# Fitting a nanobody to a mixed polar and nonpolar site on DUF1902

This site on a bacterial DUF1902 domain-containing protein sets acidic side chains beside nonpolar patches, across strands, loops and helices. Covering nonpolar surface is generally favorable, but stripping water from a charge is costly unless another partner replaces it. A binder must balance the two.

Target sequence: MPNKVEFHIEALWDEQAHVWVATSEDVPGLATEADTQEALMEKLNMMVPELLVLNGVRIGKKTQIEVLSKRKALLPIAP

Starting nanobody: EVQLVESGGGVVQPGGSLRLSCVASRIIVSDVIMAWYRQTPGNQRDWLATIFRSGRTLYADSVKGRFTVSRDNAKNTVYLQMNSLRPEDTALYYCRDNDSGYWGQGTLVTVSS

Backbone model:
């Protein structure tokens, strides 16, 4: 298996639940939520290594994650 | 401690169906993200499906369209409905609380003629 050193995670804002929802095509089974980007990163730092081991992926000292966060909002209309 | 108990496994013929159950204690299944995995001998556990707090679901490509995850909040139970079963679905099936990382003990599904 190739050694992958960077894993891409998508974080989308769920407007109804008021949380960031993180998933990843690079990390099968990754699914978590957090109120803030800081809390999300803390969860990802704990969860991603475990999932990579479960998926049979070797983790080295240069292994990192990249979190791309997207949030859409309607601009307020000024009178 | 979170406890997860899977059941509903058994022997079924190809093309058959089974419904697995995962009864939780010390957590409320609608307050956490729950997932199903499976494991064949000599291999790592493969992710199959996830149900988010909102009830939204995700599936691995290998089971999409054949497996459905759901929950019954009154029974504090998560289900995996497995249809059109194939011999390669033979595995030990686990549920998991994604928030805490706890696993159940697993329930065995054998698809054999």
């Amino acid at each position: 298996m190739p050694n992958k050193v960077e894993f891409h995670i998508e974080a989308l804002w769920d407007e109804q639940a008021h949380v960031w929802v993180a998933t990843s095509e690079d990390v099968p089974g990754l699914a978590t939520e957090a109120d803030t980007q800081e809390a999300l990163m803390e969860k990802l730092n704990m969860m991603v290594p475990e999932l990579l081991v479960l998926n049979g992926v070797r983790i080295g000292k240069k292994t990192q994650i990249e979190v791309l966060s997207k949030r859409k909002a309607l601009l307020p209309i000024a009178p | 401690e979170v406890q997860l108990v899977e059941s509903g496994g058994g022997v079924v013929q190809p093309g058959g169906s089974l419904r697995l159950s995962c009864v939780a204690s010390r957590i409320i299944v609608s307050d956490v993200i729950m997932a199903w995995y499976r494991q064949t001998p000599g291999n790592q556990r493969d992710w199959l499906a996830t149900i988010f707090r909102s009830g939204r679901t995700l599936y691995a490509d290998s089971v999409k369209g054949r497996f459905t995850v759901s929950r019954d909040n009154a029974k504090n139970t998560v289900y995996l409905q497995m249809n059109s079963l194939r011999p390669e679905d033979t595995a030990l099936y686990y549920c998991r609380d994604n928030d805490s990382g706890y696993w159940g003990q697993g329930t065995l599904v054998t698809v054999s003629s």

All structures here are computer models, and all binding effects are predicted by scoring them rather than measured. Numbering is sequential along each chain, not an antibody scheme.

Initially, the binder's CDR2 loop lies against target V21, A31 and E33, CDR3 reaches target A31 and E50, and the framework covers target P28, G29 and L54.

## Candidate 1

The first mutations are R53→G + D99→V + G101→A. Binder R53 forms a salt bridge with target E33, close to the target's like-charged K43; D99 and G101 make no stable contact. Predicted binding is much weaker, and no reliable pose emerges. Removing the arginine may contribute, but its effect is not isolated.

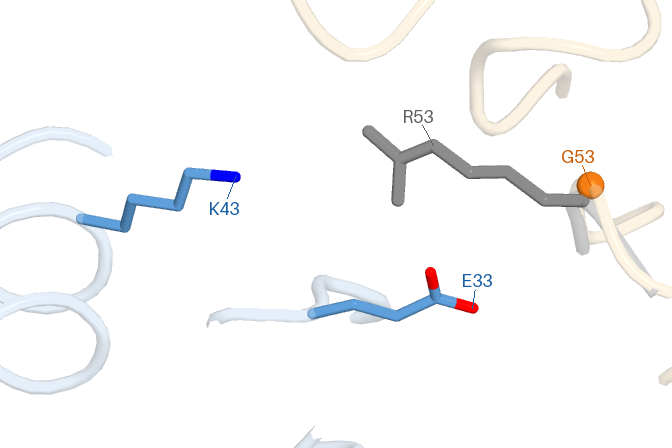
R53→G overlaid on the earlier pose near target E33 and K43, with the old side chain gray, the new residue orange and target residues blue. These views use one predicted model apiece and draw its polar contacts as dashes; the discussion ignores those that don't recur across predictions.

## Candidate 2

F52→W + N98→L + G101→A alters a ring resting on target V21, A31 and E33, an asparagine hydrogen-bonded to the A31 backbone, and a glycine without a steady partner. The candidate is inferior by the score. Its placement is uncertain, so crowding by tryptophan and loss of the hydrogen bond remain only possibilities.

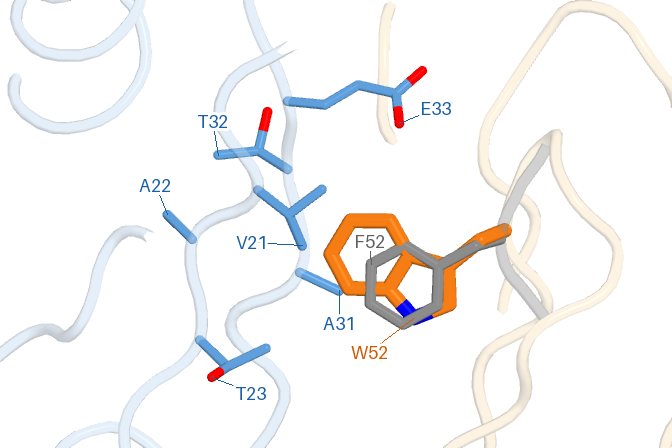
F52→W beside target V21, A31 and E33.

## Candidate 3

Next comes F52→L + R53→Y + L58→I. Binder F52 covers target V21, A31 and E33, R53 pairs with E33, and L58 only grazes target T23. Predicted binding is stronger, making this the best design so far.

L52 adds target T32 to the old contacts, Y53 lies against E33 and makes a backbone hydrogen bond to it, and I58 settles onto T23 and A31. Binder S54 gains a backbone hydrogen bond to E33 and binder R56 reaches V21, while binder I33 leaves A31 and E33. Together, the mutations probably seat CDR2 more snugly.

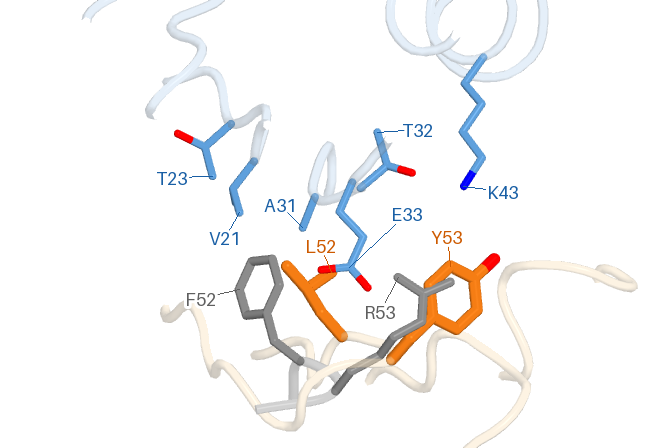
F52→L + R53→Y among target V21, A31, T32 and E33.

## Candidate 4

In Y53→F + I58→L + R96→K, the outgoing tyrosine contacts target E33, the isoleucine covers target T23 and A31, and the arginine pairs with target E50. The result is far inferior by the score. No dependable pose is available to explain why such conservative substitutions together cost so much.

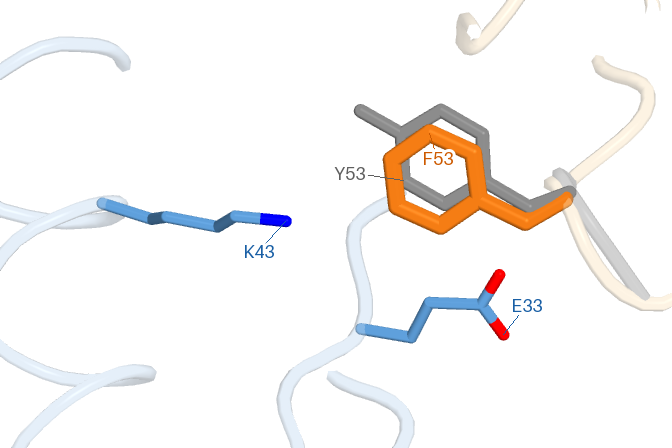
Y53→F near target E33 and K43.

## Candidate 5

Y53→I + R96→G replaces the ring against target E33 and the arginine bridging to target E50. Predicted binding is essentially unchanged, and the mutations are not kept. I53 retains the backbone hydrogen bond, while G96 has no lasting contact. Binder D99 now pairs with target K43 and touches target M47, which may offset the losses.

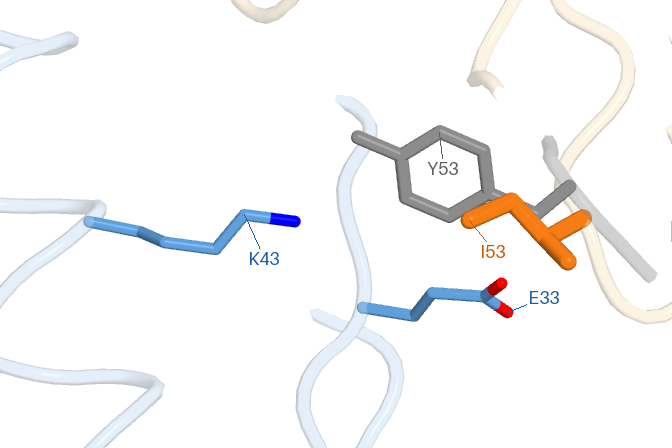
Y53→I with target E33 and K43.

## Candidate 6

T50→Y + L52→V changes two residues lying on target A31, with L52 also spanning target V21, T32 and E33. Predicted binding is far weaker, and the complex cannot be modelled with confidence. Tyrosine may be too bulky, valine too short, or both.

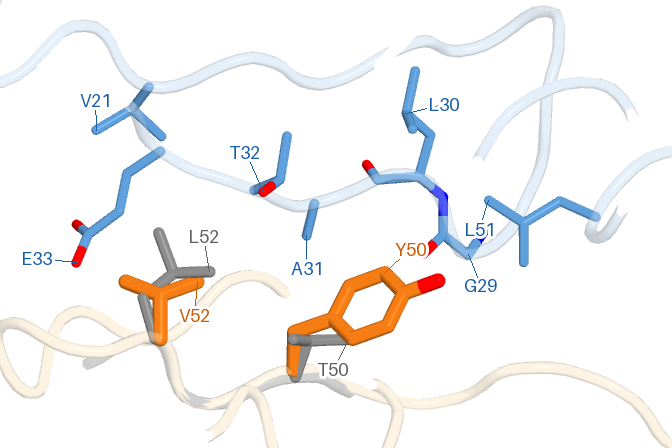
T50→Y + L52→V overlaid on the earlier pose, around target V21, A31, T32 and E33.

## Candidate 7

I28→D + S30→R puts charges at two CDR1 positions that do not consistently touch the target. This candidate is superior by the score and becomes the best design so far. Neither new residue engages the target, while binder Q44 leaves target N55 and binder S54 loses its backbone bond to target E33. The contacts do not explain the gain.

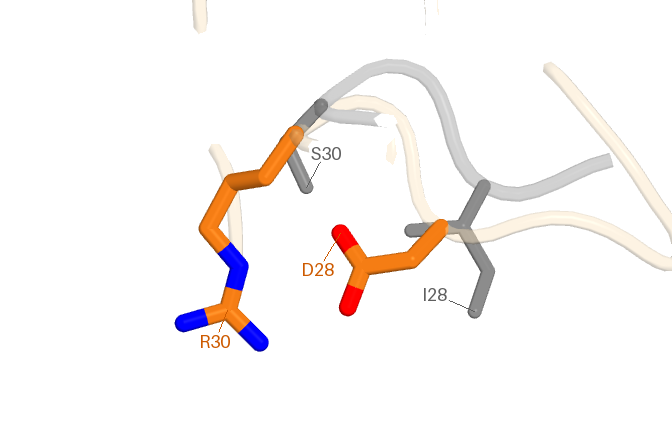
I28→D + S30→R, with no target residue near enough to draw.

## Candidate 8

Consider Y53→R + I58→L + N98→Q. Binder Y53 rests on target E33, I58 on target T23 and A31, and N98 now only brushes target G29, A31 and M47. By the score, the candidate is greatly inferior. Yet R53 makes a salt bridge and a backbone hydrogen bond with E33, L58 keeps both partners, and Q98 grazes G29. These plausible contacts leave the drop unexplained.

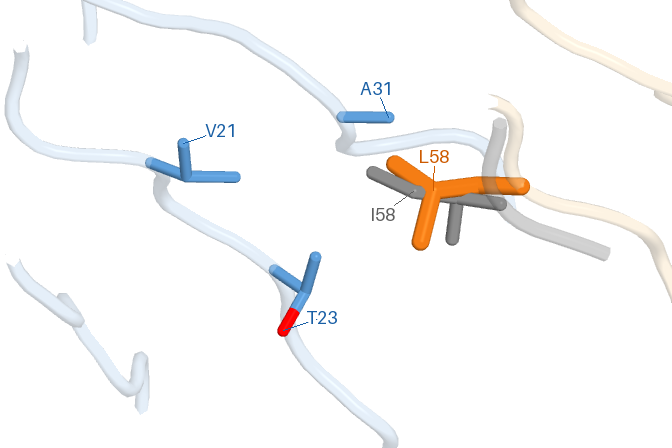
I58→L beside target V21, T23 and A31.

## Candidate 9

The single mutation T50→F replaces a small side chain against target A31. Predicted binding becomes much weaker, with no trustworthy pose. Taken with the tyrosine in candidate 6, this suggests that binder position 50 lacks room for an aromatic ring.

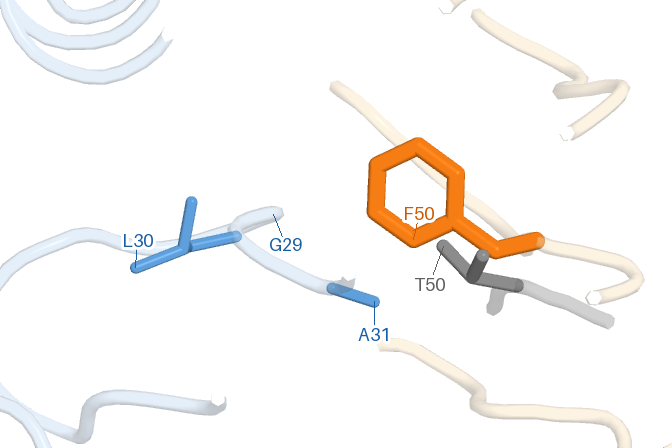
T50→F near target G29, L30 and A31.

## Candidate 10

Y53→Q + R56→Y + N98→V exchanges the ring on target E33, an arginine that pairs with target D14 and covers target V21, and the lightly engaged N98. The combination is inferior by the score.

Q53 and V98 only skim the target, and Y56 keeps V21 without the salt bridge. The lost charge pair and packing may outweigh new contacts from binder Y37 to target L54 and binder S54 to target E33.

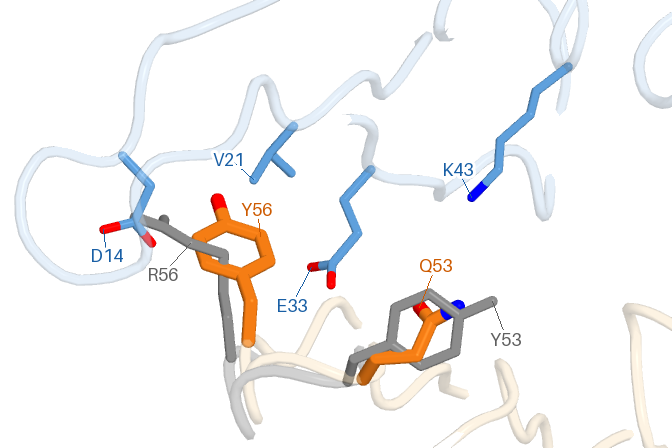
Y53→Q + R56→Y among target D14, V21, E33 and K43.

## Candidate 11

L52→F + Y53→R + I58→L restores the starting CDR2, replacing residues that together cover target V21, T23, A31, T32 and E33. Predicted binding is far weaker. R53 regains its salt bridge but sits near target K43; F52 misses T32, L58 misses A31, and binder R56 leaves V21. Close packing seems more valuable here than that charge pair.

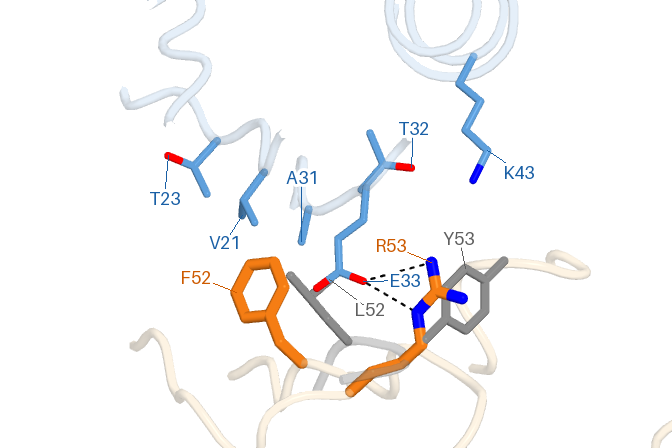
L52→F + Y53→R with target V21, T32, E33 and K43.

## Candidate 12

The mutations are Y53→W + S54→V + D99→L. Binder Y53 leans on target E33, S54 lightly meets target A17 and E33, and D99 has no regular partner. This design is far inferior by the score, and its pose is unresolved. Extra nonpolar bulk beside acidic E33 may fit poorly, though no single mutation can be blamed.

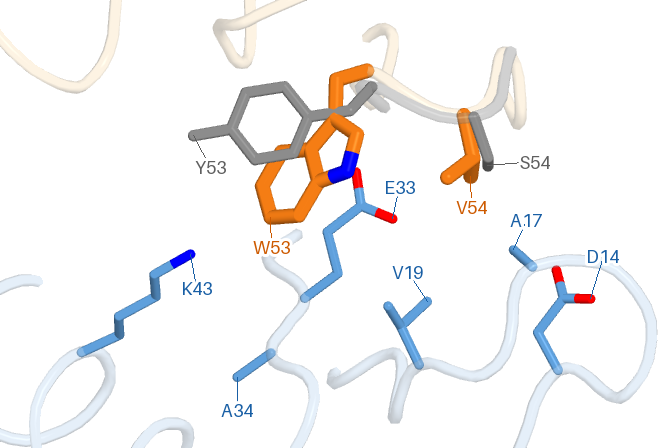
Y53→W + S54→V near target D14, A17, E33 and K43.

## Candidate 13

N98→M alone changes the CDR3 residue that skims target G29, A31 and M47. Predicted binding is stronger, and the mutation joins the best design so far.

M98 only brushes target G29 and L51, but binder Y37 now meets target L54, and binder S54 recovers its backbone bond to target E33. Flexible methionine may suit these nonpolar surroundings. Candidate 10 gains the same neighboring contacts, however, so they do not guarantee improvement.

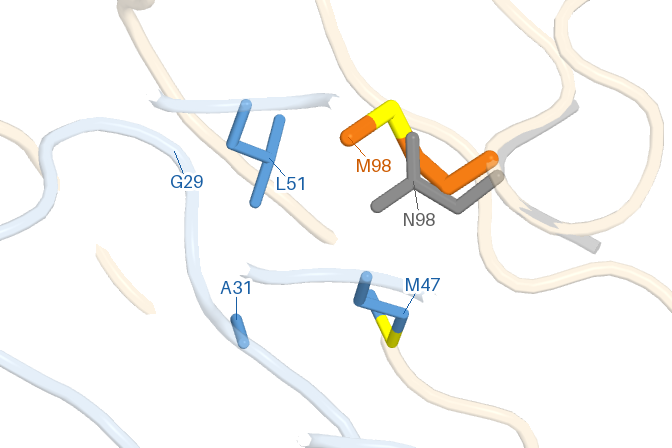
N98→M among target G29, A31, M47 and L51.

## Candidate 14

R56→E reverses the charge of the residue that pairs with target D14 and lies on target V21. The variant is inferior by the score. E56 places a negative charge near D14, binder S54 loses its hydrogen bonds to target E33, and binder I58 leaves target A31. Replacing attraction with repulsion probably loosens the loop's fit.

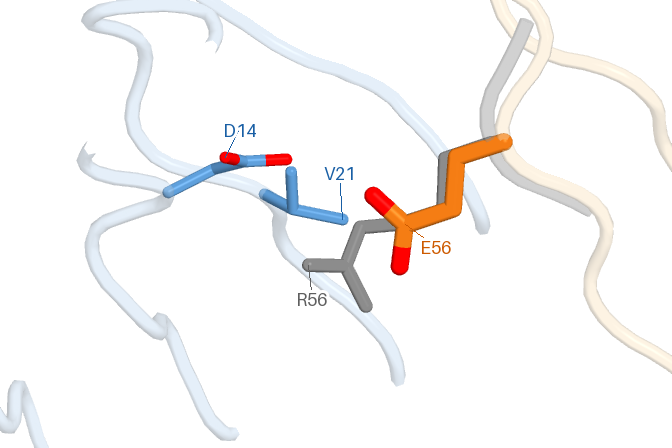
R56→E beside target D14 and V21.

## Candidate 15

In L52→F + T57→Q + I58→L, the outgoing L52 and I58 cover the patch around target V21, T23 and A31, whereas T57 makes no persistent contact. Predicted binding is much weaker, and no convincing pose forms. Candidate 11 shares the mutations at 52 and 58, which suggests that side-chain shape matters at one or both.

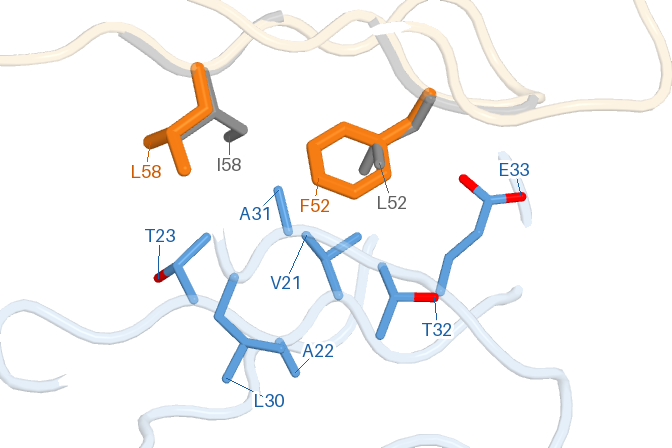
L52→F + I58→L overlaid on the earlier pose, by target V21, T23, A31 and T32.

## Candidate 16

Y53→R + S54→N alters two partners of target E33, one packing against it and one hydrogen-bonding to it. By the score, the result is inferior. R53 forms a salt bridge and a backbone hydrogen bond with E33 but approaches target K43, while N54 turns to target D14 and A17. Repulsion from K43 or loss of serine's bonds could be responsible.

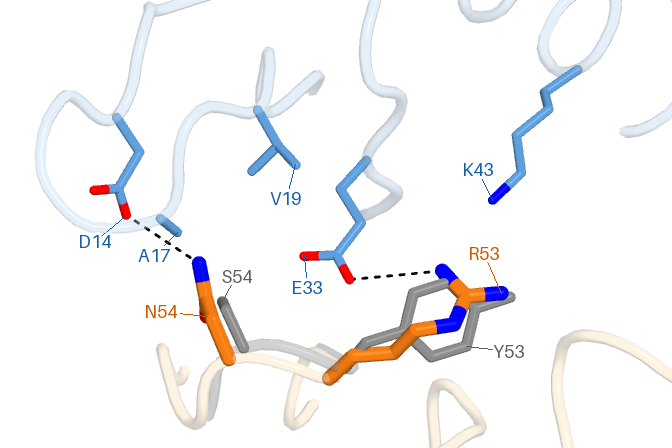
Y53→R + S54→N with target D14, A17, E33 and K43.

## Candidate 17

L52→R introduces a charge where leucine covers target V21, A31, T32 and E33. Predicted binding is far weaker. R52 pairs with target D14 and E33 and still touches V21, but leaves A31 and T32. Binder S54 loses its bonds to E33, and binder W47 leaves target P28. The salt bridges apparently cannot repay the lost packing and hydrogen bonds.

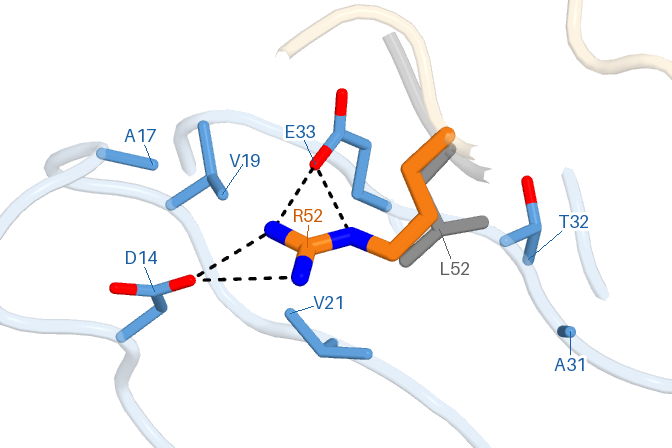
L52→R among target D14, V21, A31, T32 and E33.

## What this target wants from a binder

The best design overall is candidate 13, carrying I28→D + S30→R + F52→L + R53→Y + L58→I + N98→M. Its predicted binding is much stronger than the starting nanobody's, and its interface is modelled with confidence.

Final sequence: EVQLVESGGGVVQPGGSLRLSCVASRIDVRDVIMAWYRQTPGNQRDWLATILYSGRTIYADSVKGRFTVSRDNAKNTVYLQMNSLRPEDTALYYCRDMDSGYWGQGTLVTVSS

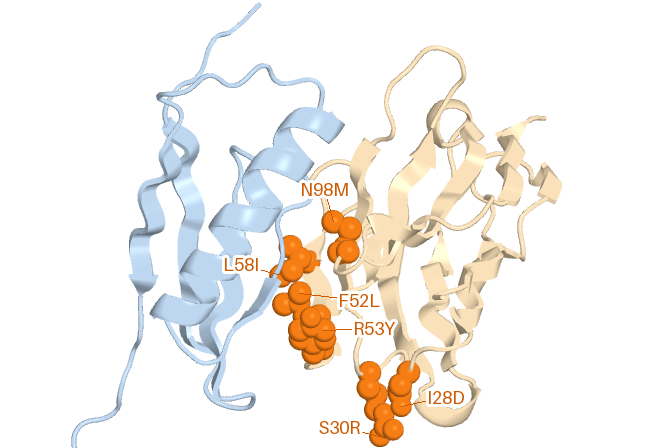
The final complex, with the target pale blue, the binder pale orange and side chains that differ from the start as orange spheres.

The predictions favor a closely fitted CDR2: small T50 on target A31, aliphatic L52 and I58 over the patch around target V21, T23 and A31, and neutral Y53 with hydrogen-bonding S54 at target E33. They also favor positive R56 opposite target D14.

Around this core, binder W47 covers target P28 and G29, and binder Y37 and W103 meet target L54, although no mutation tests them. Binder R96 pairs with target E50 but appears dispensable in one combination. Methionine at binder position 98 and the CDR1 pair D28 and R30 are favored for less evident reasons.

The predictions argue against an aromatic ring at binder position 50, arginine at 52 and a negative charge at 56. Combinations restoring F52, R53 or L58 also fare poorly. At this site, they favor preserving close packing over trading it for additional salt bridges.